# Tuning a minibinder against CutA

The binder covers a surface formed mainly by two helices and the loops beside them, where a hydrophobic patch is bordered by lysines, arginines and other polar residues. This surface belongs to the cation tolerance protein CutA from the Patescibacteria group, and an 86-residue minibinder meets it with strands and loops.

Target sequence: MAKIVWVLVNCNNKKEAQYIGMAALKARMCSCFDIMPRLQASYFWPPRKNKIEHTKGVMLILETVKNNVSLLRNLIKKVHSDTLPFLGVLEIDVEQSYATWVRNEIRS

Starting binder: MIVMDFDPKTSLEAIVKEAERQLRENFGVDASLELSLQPNEDGSPYPVYSAEAKGKDDKIYTVFIFPQEDEIVVLILEKKPKRDER

In silico complex, binder last:
Amino acid sequence: MAKIVWVLVNCNNKKEAQYIGMAALKARMCSCFDIMPRLQASYFWPPRKNKIEHTKGVMLILETVKNNVSLLRNLIKKVHSDTLPFLGVLEIDVEQSYATWVRNEIRS
Amino acid sequence: MIVMDFDPKTSLEAIVKEAERQLRENFGVDASLELSLQPNEDGSPYPVYSAEAKGKDDKIYTVFIFPQEDEIVVLILEKKPKRDER
């Protein structure tokens, strides 16, 4: 088992996720990206009020390594349509051959 | 979008000139880029520079300059309009 990083980004729609994902991919800042539907996000809005809102969107998952997280955060912050989008970082254990492929496809 | 790679010893001045040329040729942007240093929230040893330029199509383009150990990576991307905050 070897570690890679997933960068998770909530995007407002598929076109946004595709644009960010393709920018990262073409720049070799990720080995691949996935776009998953978010069927429902539920939360109180406005902040600290009792009204519950529901929204839809997509989640962009960028597969990369720890050294590229800073690059991706800067890219996403500038390009994303929200001023403060959800951006999460997960370290994930994968098969060694998979991690090797990830490292070989991205900038070192 | 445009992706470029430069030798890590390439000066920022030379990189900016090439980015300006690419903006002019590909997007009709005729502007001098003013780089700003982005916050370093991750403790990376490498700085991140960015600049914005407005094209004749009223689109805004963001230029990133990412120095790394073995290369300098440059991206030119269209900046999408911000939504109201939620």

Every structure here is modeled, and every binding verdict is predicted rather than measured. In each round, a script mutates the working design, meaning the best binder so far, and the variant is compared with it. Mutated positions always belong to the binder.

## Round 1

The mutation is V to W at position 73, on the fourth strand, where valine rests against target R107. The variant is a poorer predicted binder and is set aside. The model cannot place it reliably, possibly because the bulky indole does not fit where valine sits.

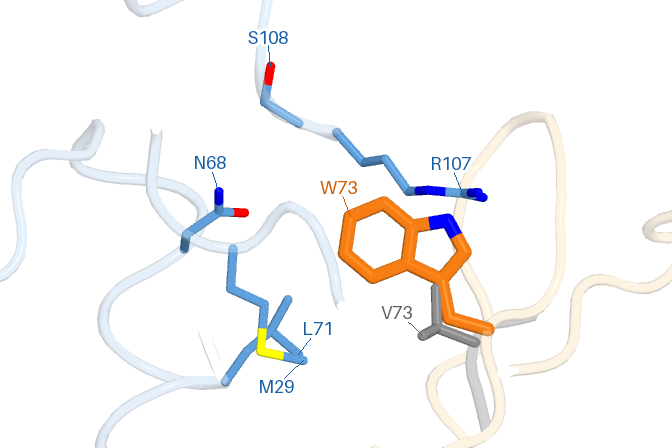
V to W at position 73 near target M29, L71 and R107, with the old side chain gray, the new one orange and target residues blue. The close-ups each come from a single predicted structure, whose polar contacts are dashed; some don't hold up in repeat predictions, and the text doesn't count them.

## Round 2

L to K at position 75 replaces a fourth-strand leucine that touches target A27. This gives a far poorer predicted binder, with no dependable bound structure. A likely reason is that lysine brings a charge onto a nonpolar patch, where it would lose water without gaining a partner.

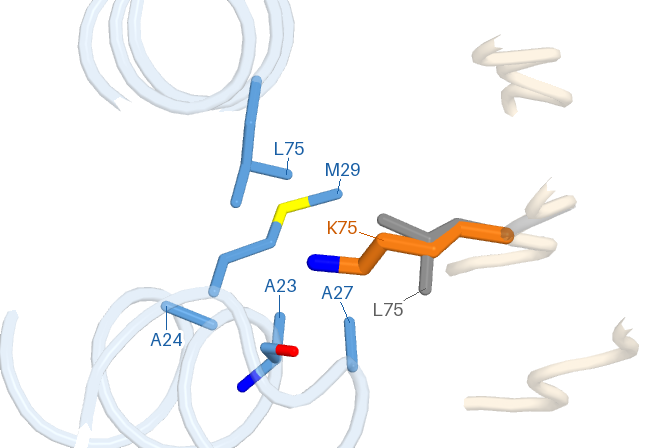
L to K at position 75, overlaid on the earlier pose, with target A23, A27, M29 and L75.

## Round 3

L to D at position 75 comes with R to L at position 86. The old leucine contacts target A27, while the terminal arginine lies against target W45 and forms a salt bridge with E53.

The pair makes a far poorer predicted binder, and its placement is uncertain. Both charges tried at position 75 accompany large losses, suggesting a need for a hydrophobic side chain, although aspartate is not tested alone.

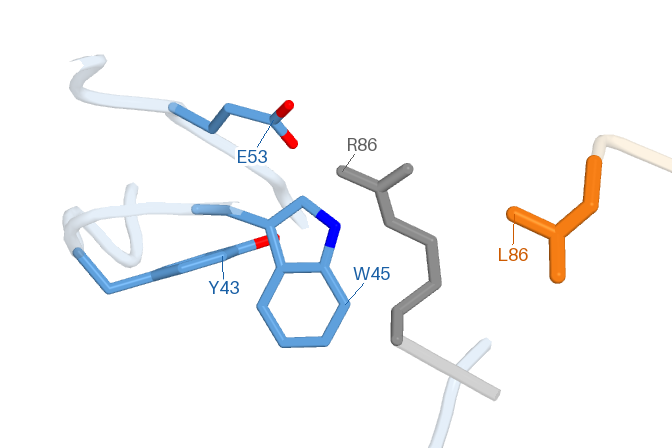
R to L at position 86, overlaid on the earlier pose, with target Y43, W45 and E53.

## Round 4

V to W at position 73 returns alongside R to K at position 83. The valine touches target R107, and the arginine, in the binder's tail, hydrogen bonds to target N12 and pairs backbones with S81.

The result is a far poorer predicted binder, without trustworthy contacts to inspect. Since the loss exceeds that of tryptophan alone, lysine probably adds a cost, perhaps because it cannot reproduce arginine's hydrogen bonding.

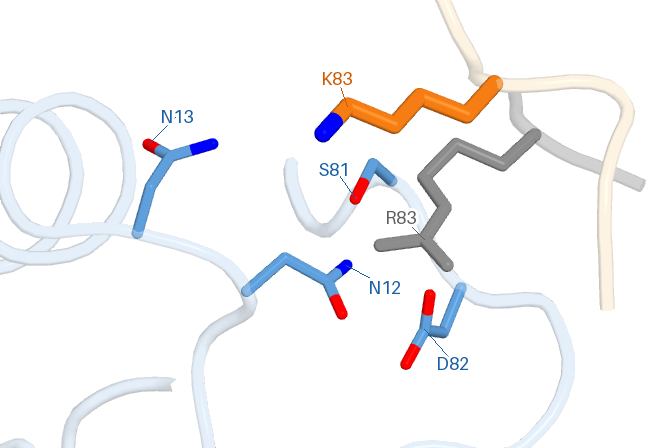
R to K at position 83, with target N12, N13, S81 and D82.

## Round 5

This round combines S to E at position 50 with E to T at position 85. The second-strand serine grazes target K78, and the tail glutamate hydrogen bonds to target T83.

Predicted binding is about the same, so the starting sequence remains the working design. Binder E50 only brushes target K78, while T85 loses the hydrogen bond. Binder R83 gains a backbone bond to target T83, which may compensate.

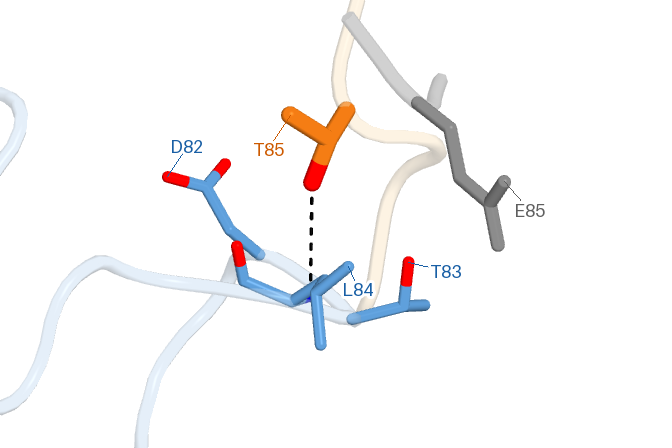
E to T at position 85, with target D82, T83 and L84.

## Round 6

The mutations are F to L at position 66 and L to F at position 77. The third-strand phenylalanine sits against target M29 and L71, and the fourth-strand leucine against target Y19 and A23.

Together they yield a far poorer predicted binder with no reliable docking. Both sites stay hydrophobic, so shape seems to matter, but either mutation could be responsible.

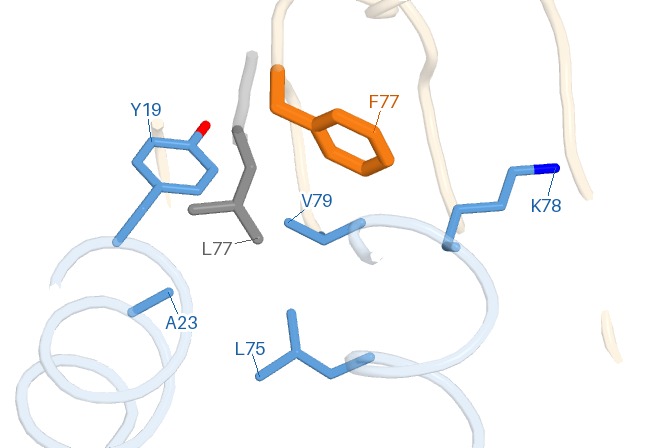
L to F at position 77, with target Y19, A23, L75 and V79.

## Round 7

R to M at position 86 removes the arginine that meets target W45 and E53. The variant is neither a better nor a poorer predicted binder and is not kept. Methionine finds no lasting contact, while binder D84 gains a hydrogen bond to the backbone of target T83. The terminal salt bridge appears dispensable, perhaps because the tail can rearrange.

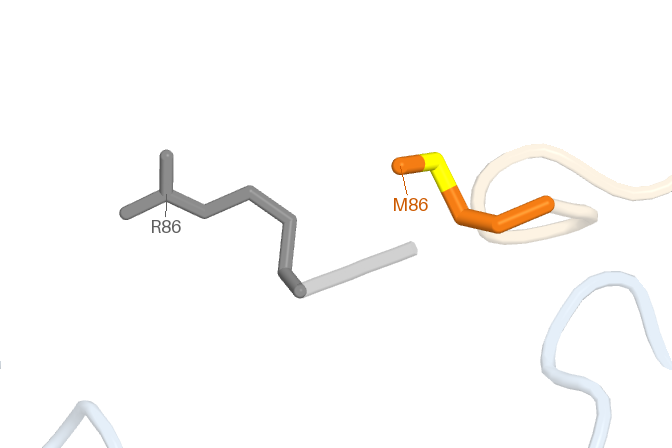
R to M at position 86, with the old binder overlaid on the new pose and no target residue near enough to draw.

## Round 8

V to L at position 3 is paired with V to E at position 73. The first-strand valine contacts target K26 and A27, and the other valine contacts target R107.

This is a far poorer predicted binder, and the model settles on no clear complex. Glutamate might be expected to pair with target R107, but it would also lie near nonpolar M29 and L71. That mismatch or crowding at position 3 could explain the loss.

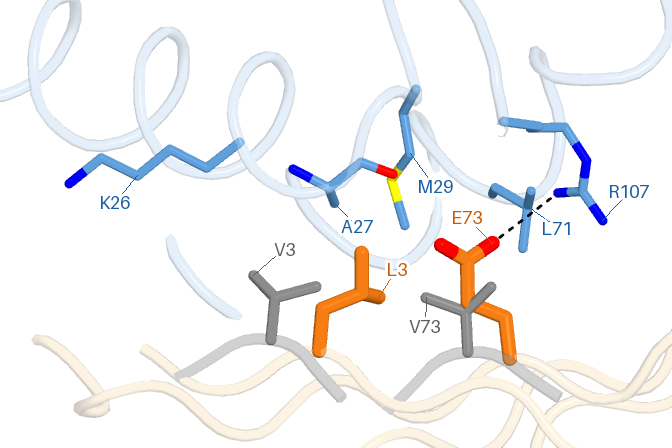
V to L at position 3 and V to E at position 73, with target K26, A27, M29, L71 and R107.

## Round 9

Two loop residues change: S to N at position 44 and K to F at position 80. The serine only skims target S70, as the lysine does target Y19 and V79.

The variant is a far better predicted binder and becomes the working design. Binder F80 nestles among target K15, E16, Y19, V79 and S81 and forms a backbone hydrogen bond with V79, whereas binder N44 makes only faint contacts. The binder also shifts, and its E52 gains a salt bridge to target K78. An aromatic ring covering nonpolar surface is the plausible explanation, though neither mutation is tested alone.

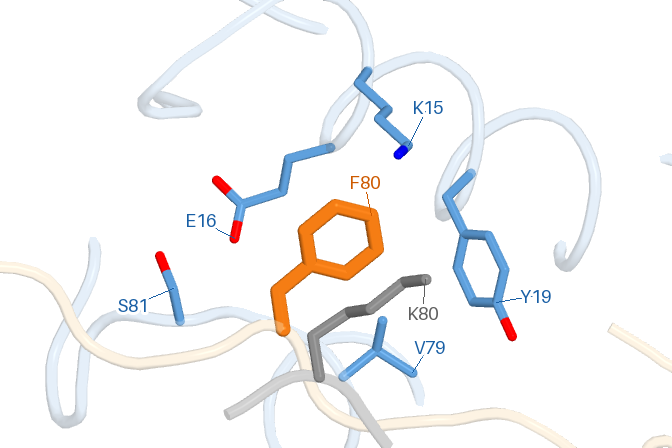
K to F at position 80, with target K15, E16, Y19, V79 and S81.

## Round 10

D to N at position 70 neutralizes a loop residue with no persistent target contact. A better predicted binder results, and the mutation is carried forward. Asparagine makes no steady contact either. Elsewhere, binder P39 and N40 gain hydrogen bonds to target N74 and S70, respectively, but contacts at the mutated site do not explain the gain.

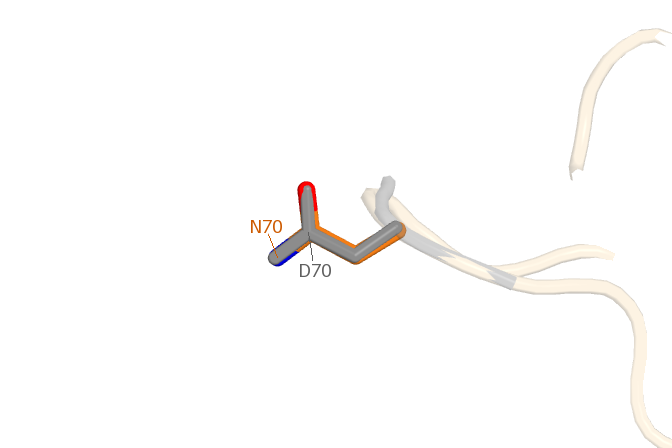
D to N at position 70, with the old binder overlaid on the new pose and no target residue within drawing range.

## Round 11

D to F at position 5 accompanies G to S at position 43. The first-strand aspartate forms a salt bridge with target R107, and the loop glycine lightly brushes target N67.

The combination is a better predicted binder, so both mutations stay. Binder F5 lies against target A27 and R107, while S43 touches target K66 and hydrogen bonds to its backbone. Wider nonpolar coverage, the new bond or both may outweigh the lost salt bridge.

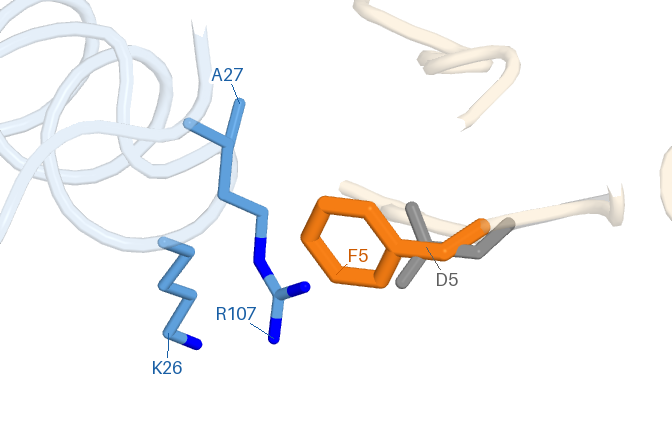
D to F at position 5, with target K26, A27 and R107.

## Round 12

Q to W at position 38 alters a loop residue in marginal contact with target N74 and K78. The variant is a far poorer predicted binder and is dropped. Tryptophan does lean on target K78, but binder P39, N40 and S43 lose their hydrogen bonds to the target. The large ring probably displaces this loop.

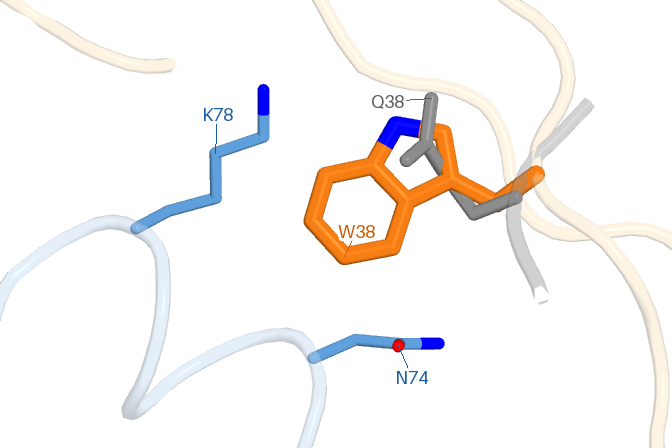
Q to W at position 38, with target N74 and K78.

## Round 13

The mutations are V to I at position 48, a loop site touching target N74, and T to V at position 62, a third-strand site touching target K78.

They make a better predicted binder and join the working design. Binder I48 reaches target S70 and L71 as well as N74, and V62 keeps the contact with target K78. Isoleucine may fill spare room, and valine may suit the lysine's hydrocarbon stem, but their contributions cannot be separated.

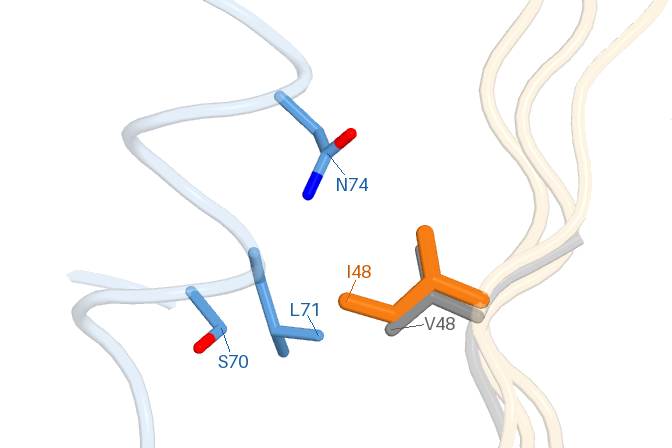
V to I at position 48, with target S70, L71 and N74.

## Round 14

S to G at position 43 comes with E to S at position 71. The serine bonds to the backbone of target K66, and the loop glutamate just reaches target S108.

Predicted binding is essentially unchanged, and the working design stands. Binder G43 and S71 merely graze target N67 and S108, respectively. Giving up the serine's bond apparently costs little, which points to F5 as the likelier source of the gain in round 11.

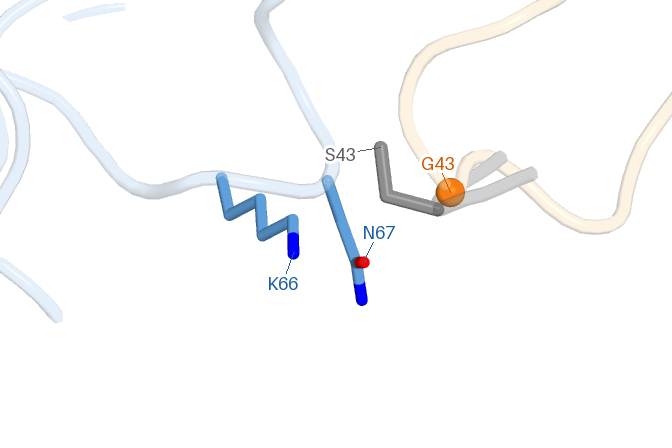
S to G at position 43, with target K66 and N67.

## Round 15

E to G at position 71 and E to R at position 85 replace glutamates in glancing contact with target S108 and W45, respectively.

The outcome is a comparable predicted binder, and neither mutation is retained. Glycine has no stable contact, but binder R85 rests on target W45, forms a salt bridge with E53 and makes backbone bonds with T83 and L84. Binder R83 and R86 lose some contacts, so the tail seems to trade one set of interactions for another.

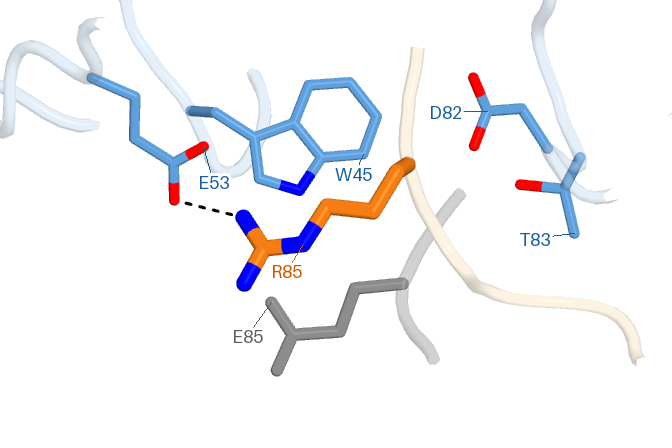
E to R at position 85, with the old binder overlaid on the new pose, beside target W45, E53, D82 and T83.

## Round 16

F to K at position 66 is combined with K to H at position 82. The phenylalanine covers target M29 and L71, while the tail lysine touches target S81 and hydrogen bonds to the backbones of K77, H80 and D82.

The variant is a far poorer predicted binder and is discarded. Binder K66 keeps target L71 but loses M29, and H82 exchanges the lysine's bonds for one to target T83. Both a charge on the hydrophobic patch and the loss of backbone bonds could contribute.

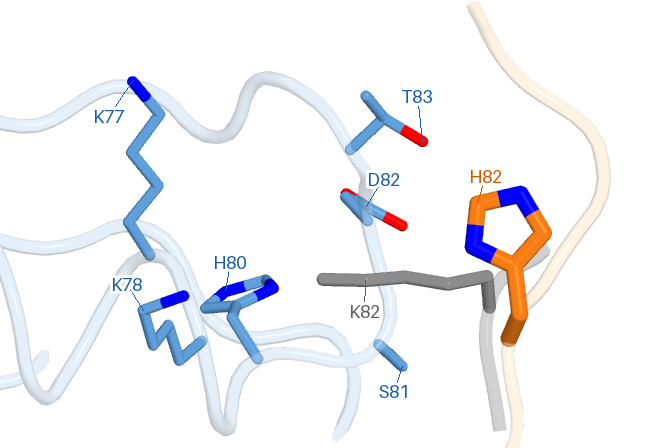
K to H at position 82, with target K77, H80, S81, D82 and T83.

## What this target wants from a binder

The best design comes from round 13 and is a far better predicted binder than the start, with a confidently modeled interface. Its new residues are F5, S43, N44, I48, V62, N70 and F80.

Final sequence: MIVMFFDPKTSLEAIVKEAERQLRENFGVDASLELSLQPNEDSNPYPIYSAEAKGKDDKIYVVFIFPQENEIVVLILEKFPKRDER

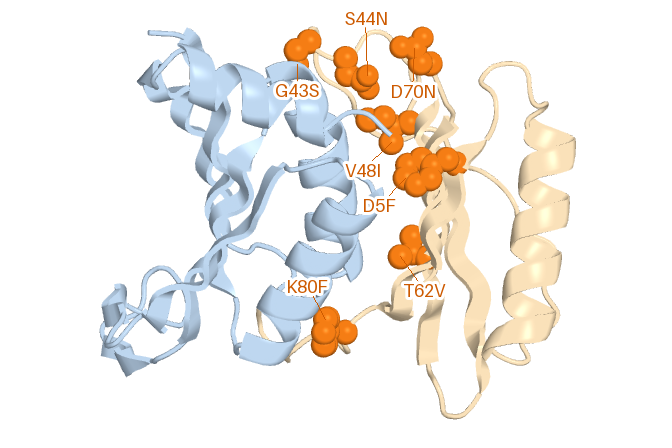
The final complex, with the target pale blue, the binder pale orange and side chains that differ from the start as orange spheres.

The predictions favor a closely fitted hydrophobic face. Binder V3, F64, F66, V73, L75 and L77 cover the patch around target Y19, A23, A27, M29, L71 and L75. The better predicted binders extend that face with phenylalanine at positions 80 and 5 and branched aliphatic residues at 48 and 62, although each arrives with a second mutation.

Around the rim, the predictions favor preserving the hydrogen bonds from binder P39 and N40 to target N74 and S70, and keeping binder K82 and R83 against the target loop around S81. Neutral asparagine is preferred to aspartate at binder position 70, while positions 43, 50, 71, 85 and 86 tolerate the substitutions tried.

The predictions disfavor variants that put charge at binder positions 66, 73 or 75, place tryptophan at 38 or 73, or swap the side chains at 66 and 77.